# Mutating a minibinder against a DUF4411 family protein

The target is a DUF4411 family protein from Lactobacillaceae.

Target sequence: MIGQVERNAFVMDSNSFIEPYRLYYSFDHFPAYWDWLKKMIVSASPSVIVPKVVYNELANSGDRLAKWLSSKEIKPYIYSDYENDTHVWDYYGKIASYIHTSGLYCEPGLSNWDQAGKADPLLIAMAAANKWEIVTREVPNNGLSKKQQTKKEPKIPDVAKVFDVTCVSLFDLEDICGLRIKLPAR

Starting binder: DEESKLVQKAILKAVRVIAGPNKEKIEKAEKLLEKLRKNIGKGKFKNYKAGKKEIDKIIKELDKLIKQ

Modelled complex:
């Protein structure tokens, strides 16, 4: 198809699971949302990607979201292959270098991404390596300037743009992937 | 995942040296990153004990470069 861009895979950050769970789509009132999201996770295309680093942040809480992610239907689809993917780790190194050398960031925010176990730079790395989009609620820092470095931590959309990674909201994902939910009766 | 965290730690320490001013230390850190990259490409995470040992050696060398 001429001019049509395939949008095949979307990696979710942790808040893109937590916020709908807590604020928008309780399991009791919106089971269709969670059934749809499960289908997207187990789908080959379009696909929602749940990286192991995100799974590990969510799975130990003991709440219903953690139990849902740990189910026999979802757990085999948790993405961990990045651990042996040198292309992902090459991007991770480039992102870490960018944060230090861009001239945009200073302490204390600079160190927030210099921590082993921080998911954000790894999400951008895997998205860049695989040409995926990121689902996040983070908004760009409109005040980024080399003239005055920010003390705030890097934001996913600001860094993702540098590496040609598109960020979308959860609601954008719903529109892209054709979610249709009947709202509960009042 | 402790092994993935060790890889992250090694890369972050190498980047800290490379972002610094010392050309000799930069060259050493770049060589250590290439060694790390080779270990990742060989699938060392399948054998965590061996992979951890090699990554720990790299981290130790990077810590020396940072401390100097």
């Amino acid at each position: 198809m001429i001019g049509q861009v395939e949008r095949n895979a979307f990696v979710m950050d942790s808040n893109s699971f937590i916020e709908p769970y807590r604020l928008y789509y309780s399991f009791d009132h919106f089971p269709a949302y969670w059934d749809w999201l499960k289908k997207m996770i187990v789908s080959a295309s379009p696909s929602v990607i749940v990286p192991k680093v995100v799974y590990n942040e969510l799975a130990n809480s003991g709440d219903r979201l953690a139990k849902w992610l740990s189910s026999k239907e979802i757990k085999p689809y948790i993405y961990s292959d990045y651990e042996n993917d040198t292309h992902v780790w090459d991007y991770y190194g480039k992102i870490a270098s960018y944060i230090h050398t861009s001239g945009l960031y200073c302490e204390p925010g600079l160190s927030n991404w210099d921590q082993a176990g921080k998911a954000d730079p790894l999400l951008i790395a895997m998205a860049a390596a695989n040409k995926w989009e990121i689902v996040t609620r983070e908004v760009p820092n409109n005040g980024l300037s080399k003239k005055q470095q920010t003390k705030k931590e890097p934001k996913i959309p600001d860094v993702a743009k540098v590496f040609d990674v598109t960020c979308v909201s959860l609601f954008d994902l719903e529109d892209i992937c054709g979610l249709r939910i009947k709202l509960p009766a009042r | 995942d402790e092994e993935s965290k060790l890889v992250q730690k090694a890369i972050l320490k190498a980047v800290r040296v490379i972002a610094g001013p010392n050309k000799e230390k930069i060259e050493k850190a770049e060589k250590l990153l290439e060694k790390l990259r080779k270990n990742i490409g060989k699938g060392k995470f399948k054998n965590y004990k061996a992979g951890k040992k090699e990554i720990d050696k790299i981290i130790k060398e990077l810590d020396k470069l940072i401390k100097q």

All structures are computed, and each mutation's effect is inferred from the predicted interface rather than measured.

1. In the starting binder, the first template, L12 touches target Y92, D114 and Q115, and I40 touches target N84, T86 and W89. Is L12Y with I40H a good or bad idea for predicted binding? A bad idea; predicted binding drops. The binder docks differently, with Y12 hydrogen bonding to target E174 and the F171 backbone, and H40 against target F30. The rings may fit poorly at the original site.

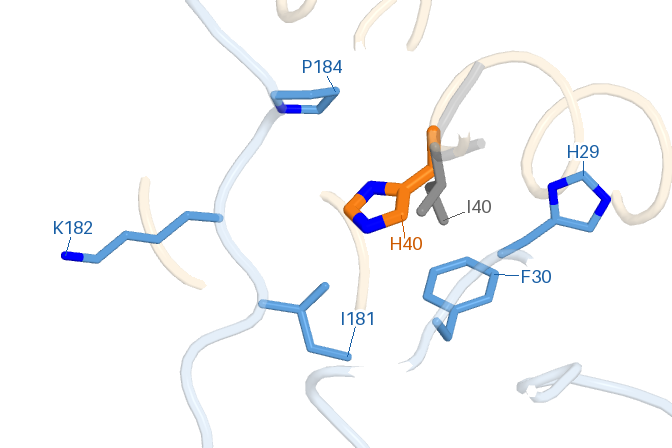
I40H near target H29, F30 and I181, with the old binder laid onto the new pose (old side chain gray, new orange, target residues blue). Dashes in these pictures mark polar contacts in a single prediction; the text counts only contacts that most of the models share.

2. Binder K5 rests on target G117, and binder I11 on target W89 and Y92. Is predicted binding lower or higher after K5R and I11D? Lower. R5 shifts to target A116, and D11 keeps Y92 but loses W89. A carboxylate probably suits these rings less than isoleucine does, and new hydrogen bonds from binder Q8 and R37 to the target backbone do not compensate.

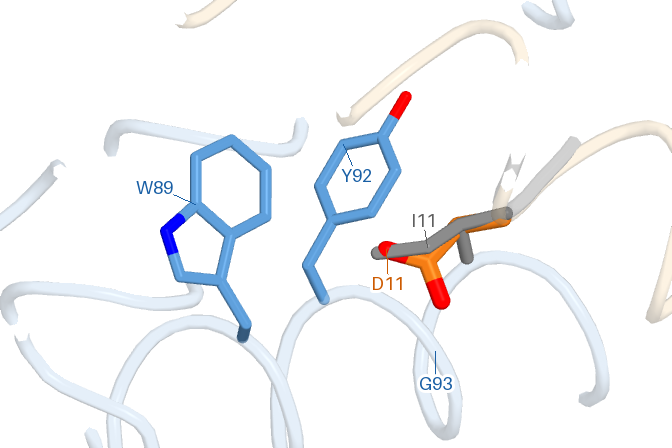
I11D beside target W89, Y92 and G93.

3. Binder V7 meets target W89, while binder V15 lies against target A96, S97 and H100. True or false: V7I with V15I strengthens predicted binding? False; it becomes far weaker. The candidate cannot be placed reliably on the target. Each mutation adds just one carbon, so space may be tight at one or both sites.

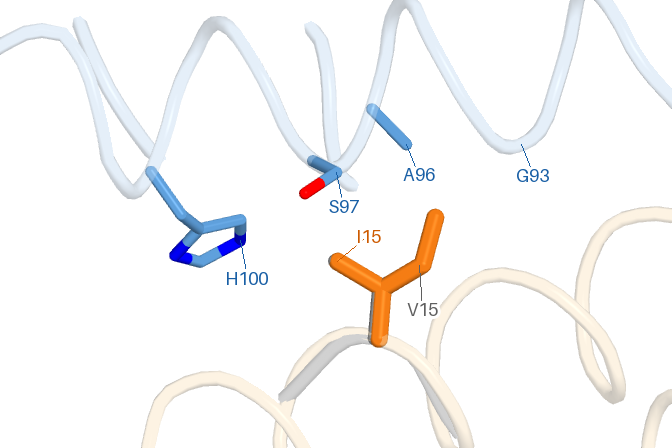
V15I, overlaid on the template's pose, near target A96, S97 and H100.

4. Binder I40 covers target N84, T86 and W89, and G43, in the following loop, grazes N84. Is the I40Q, G43Q candidate likely to gain or lose affinity? It is predicted to lose a great deal. No dependable pose emerges, though losing nonpolar cover over W89 is a plausible contributor.

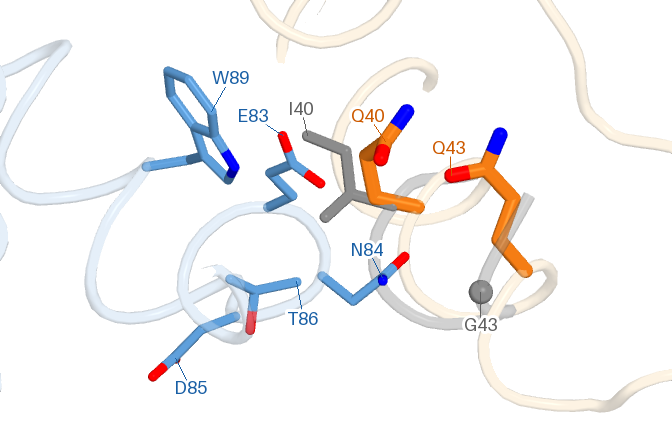
I40Q and G43Q, overlaid on the template's pose, near target N84, T86 and W89.

5. Binder D1 forms a salt bridge with target K52 near the like-charged E83, and binder S4 brushes target Y82, E83 and W89. Is the target expected to be bound less tightly after D1N and S4H? Yes, far less tightly in the prediction. The binder's placement is uncertain. Asparagine gives up the charge that pairs with K52, and histidine may crowd its neighbors; either could matter.

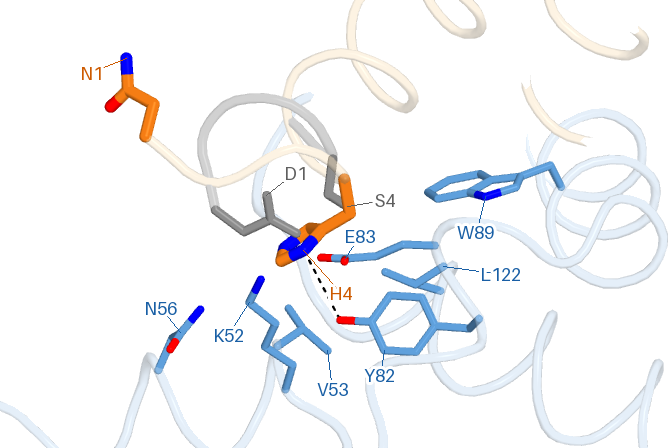
D1N and S4H with target K52, Y82, E83 and W89.

6. Binder K5 contacts target G117, and R37, on the binder's second helix, touches target T86 and forms a salt bridge with D90. Will K5R and R37K let the modelled binder engage more strongly? No, far less strongly, as computed. No reliable pose is found. Both mutations preserve charge, suggesting that shape or hydrogen bonding geometry matters too.

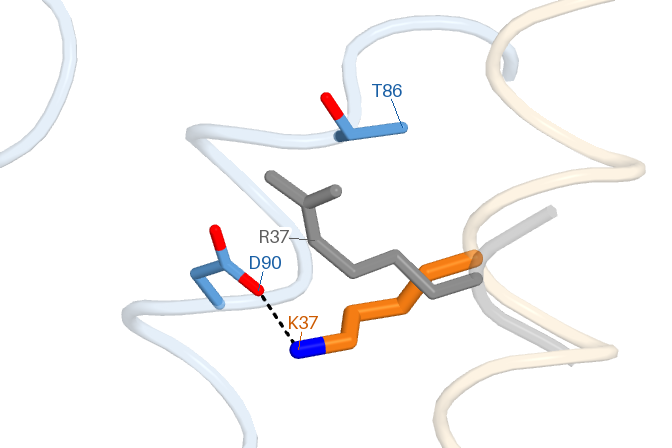
R37K beside target T86 and D90.

7. Binder V15 sits against target A96, S97 and H100, and binder G41 just reaches target T86. Is V15Q with G41L a good or bad idea for predicted binding? A bad one; predicted binding falls sharply. The docking is unresolved. Glutamine may be too long or polar for the valine's site, or leucine too bulky beside T86.

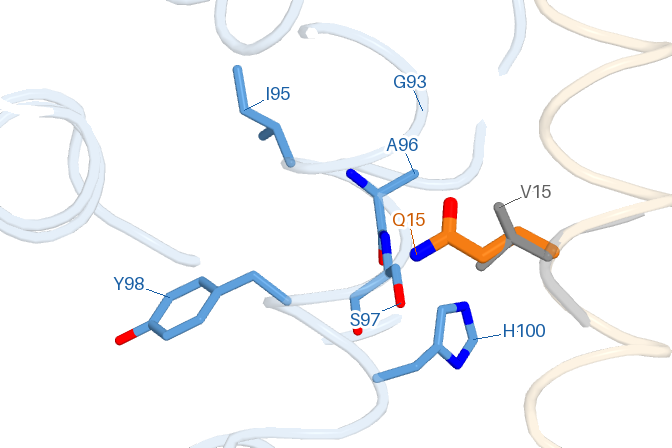
V15Q, overlaid on the template's pose, near target A96, S97 and H100.

8. K35, on the binder's second helix, has no lasting target contact, and binder loop residue G43 only skims target N84. Is predicted binding lower or higher after K35E and G43H? Much higher, and this candidate becomes the template. E35 still has no steady partner on the target and H43 still only skims N84, so the contacts do not explain the gain.

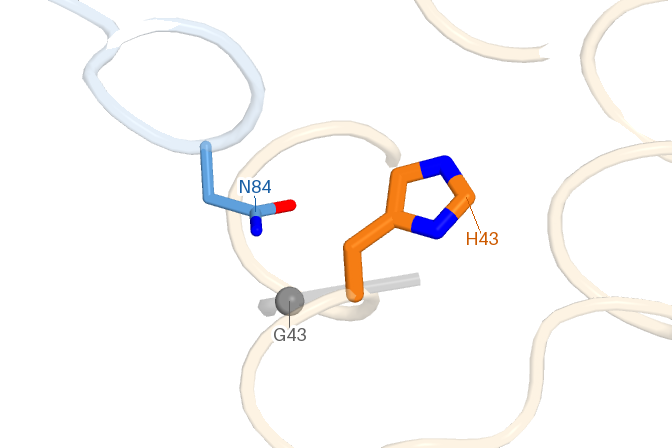
G43H beside target N84.

9. Binder L12 lies on target Y92, D114 and Q115, and binder I40 on target N84, T86 and W89. True or false: L12V with I40F strengthens predicted binding? False; it gets much weaker. V12 loses Q115, and F40 retains only W89. Despite gains at K5 and Q8, binder A19 leaves target H100 and binder R37 leaves T86. Shrinking one side chain while enlarging the other may unsettle the helices' fit.

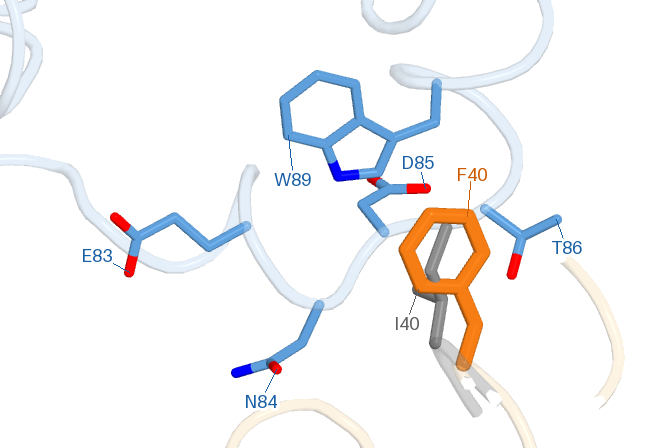
I40F near target N84, T86 and W89.

10. In this template, S4 rests against target E83 and W89, and binder H43 grazes target N84. Is the S4F, H43Y candidate likely to gain or lose affinity? It is expected to lose affinity. F4 adds target Y82 and L122 to its contacts and Y43 still grazes N84, but binder A19 loses target H100. A large ring at one end of the first helix may lift the other end.

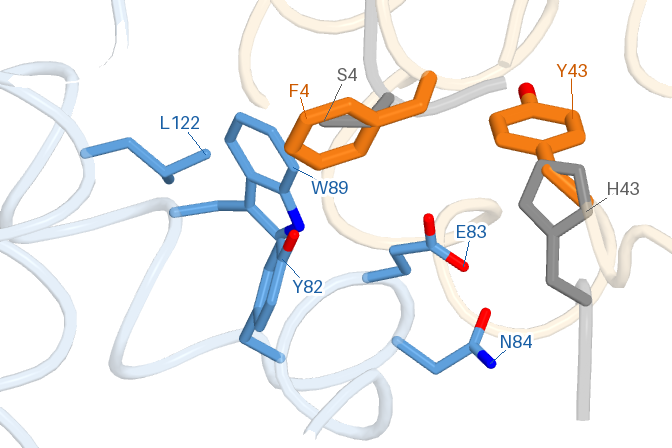
S4F and H43Y with target Y82, E83, N84, W89 and L122.

11. Binder Q8 lies against target W89, Y92 and A116 and hydrogen bonds to the G117 backbone; binder L12 meets target Y92, D114 and Q115. Is the target expected to be bound less tightly after Q8I and L12N? Yes, predicted binding is far looser. There is no trustworthy pose. Isoleucine's side chain cannot hydrogen bond and asparagine offers less nonpolar surface, so both may contribute.

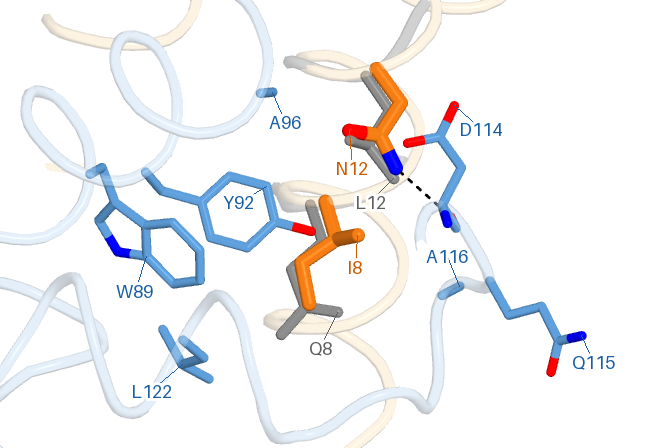
Q8I and L12N near target W89, Y92, D114, Q115 and A116.

12. Binder I11 touches target W89 and Y92, and binder V15 touches target A96, S97 and H100. Will I11K and V15R let the modelled binder engage more strongly? No, it is predicted to engage much less strongly. Its position is left in doubt. Burying long, charged side chains where compact nonpolar ones fit is probably costly.

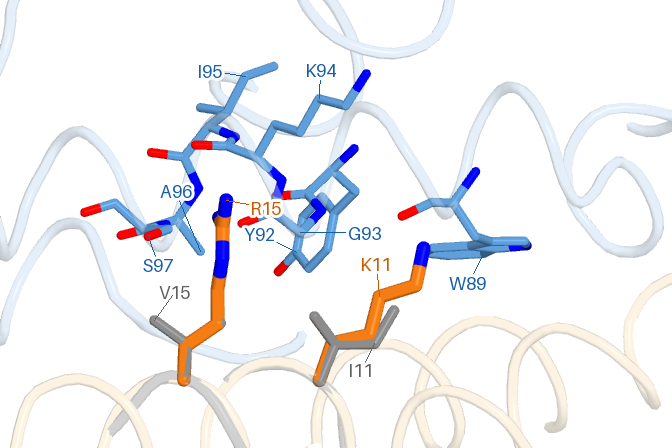
I11K and V15R, overlaid on the template's pose, near target W89, Y92, A96 and S97.

13. Binder I40 contacts target N84, T86 and W89, and binder loop residue K44 brushes N84. Is I40Q with K44N a good or bad idea for predicted binding? A bad idea; computed affinity drops. Q40 trades those contacts for a hydrogen bond to the target's E83 backbone, while N44 still brushes N84. That bond seems a poor substitute for nonpolar packing.

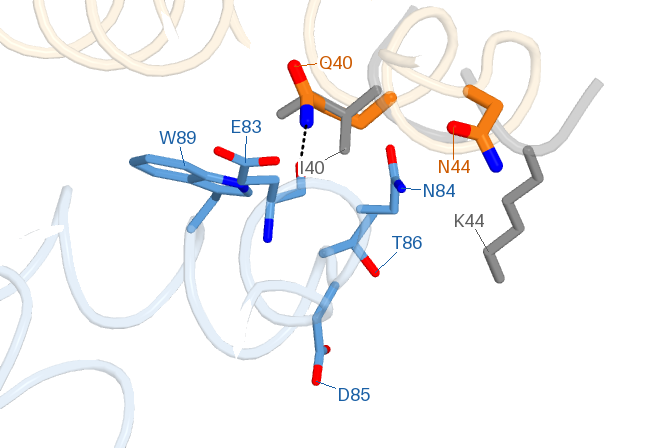
I40Q and K44N near target E83, N84, T86 and W89.

14. Binder L12 touches target Y92, D114 and Q115, while binder R37 touches target T86 and pairs with the charge of D90. Is predicted binding lower or higher after L12F and R37I? Neither; it is essentially the same, and the template stays. F12 loses Y92, and I37 lies on T86 and W89 without the salt bridge. The new packing, with added contacts from binder D1, K5 and Q8, may offset the losses.

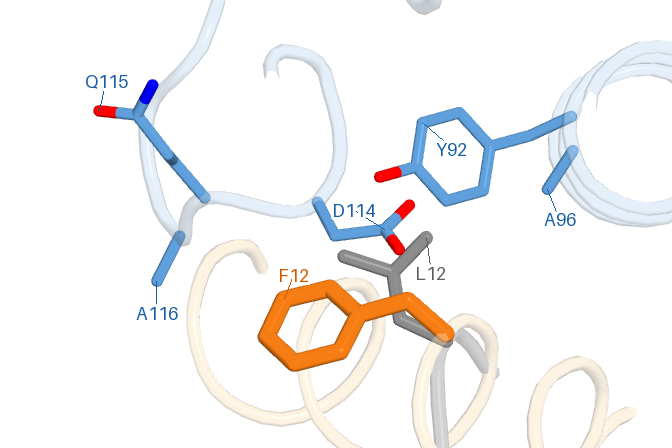
L12F near target Y92, D114 and Q115.

15. Binder L12 sits on target Y92, D114 and Q115, and binder A19 on target H100. True or false: L12K with A19H strengthens predicted binding? False; it weakens greatly. The binder relocates, with K12 against target F171 and H19 hydrogen bonding to target E19 and R137. Charge at position 12 or bulk at 19 may disfavor the original fit.

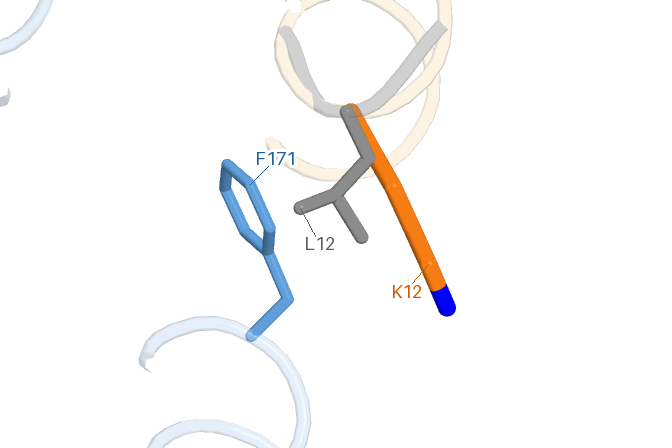
L12K beside target F171, with the old binder laid onto the new pose.

16. Binder S4 contacts target E83 and W89, and binder K9 scarcely reaches target A116. Is the S4V, K9E candidate likely to gain or lose affinity? It is predicted to gain, and becomes the template. V4 keeps the same partners, E9 stays peripheral, and binder Q8 adds a hydrogen bond to the target's K118 backbone. Valine may suit W89 better than serine does, though its effect cannot be separated from K9E. The K118 bond also appears in candidates 2, 9 and 14, so it guarantees no gain.

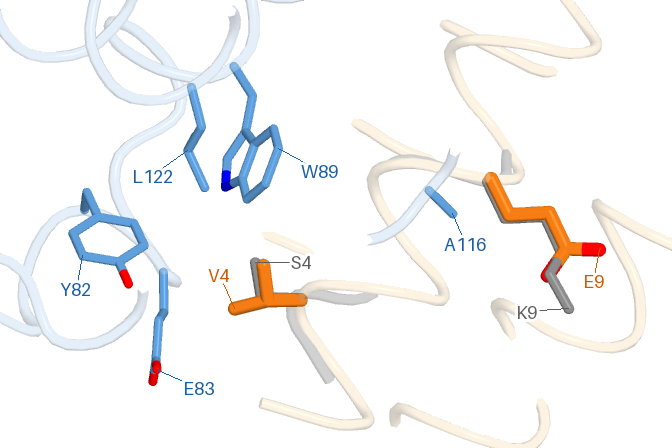
S4V and K9E with target E83, W89 and A116.

17. E30 and Y48, on the binder's second and third helices, make no persistent target contact. Is the target expected to be bound less tightly after E30I and Y48E? Yes, far less tightly, as modelled. No convincing pose emerges, and interface contacts do not explain the loss. The mutations may disturb the binder's own fold.

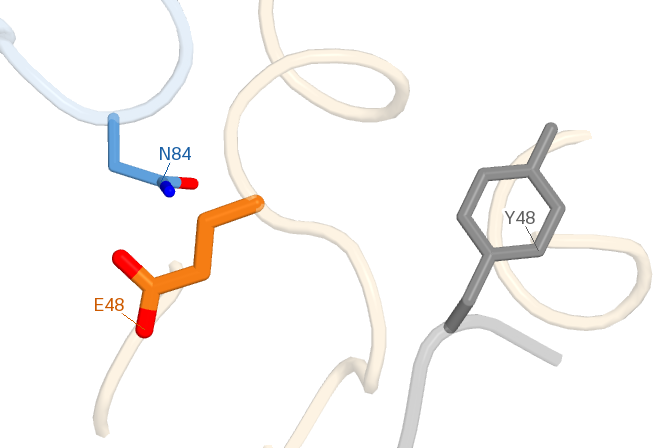
Y48E, overlaid on the template's pose, with target N84.

The best design overall is candidate 16, which carries S4V, K9E, K35E and G43H and is predicted to bind far better than the start, with a confidently modelled interface.

Final binder: DEEVKLVQEAILKAVRVIAGPNKEKIEKAEKLLEELRKNIGKHKFKNYKAGKKEIDKIIKELDKLIKQ

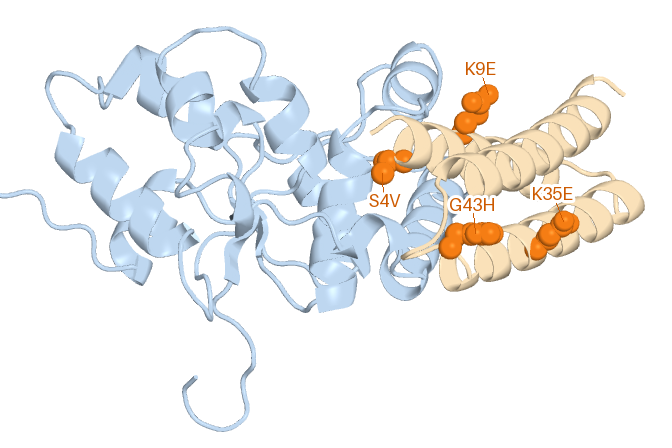
The final complex, with the target pale blue, the binder pale orange and the side chains changed by S4V, K9E, K35E and G43H as orange spheres.

The predictions favor a binder that covers target W89 with compact aliphatic side chains: V4, V7 and I11 on the first helix, and I40 on the second. Binder L12 extends this surface over target Y92, and the small V15 and A19 reach target H100. Among them, binder Q8 supplies an amide for the target backbone at G117 and K118, with binder K5 alongside. Binder R37 pairs with target D90, although isoleucine is tolerated there together with L12F. The predictions also favor binder E35 with H43, and E9 with V4, though E9, E35 and H43 make little or no target contact.

Because mutations come in pairs, what to avoid at each position remains an inference. The predictions disfavor candidates with charge at binder position 11, longer side chains at 15, polar or aromatic residues at 40, rings at 4, or polar or shorter residues at 12. Even conservative swaps and changes away from the interface can carry a large predicted cost.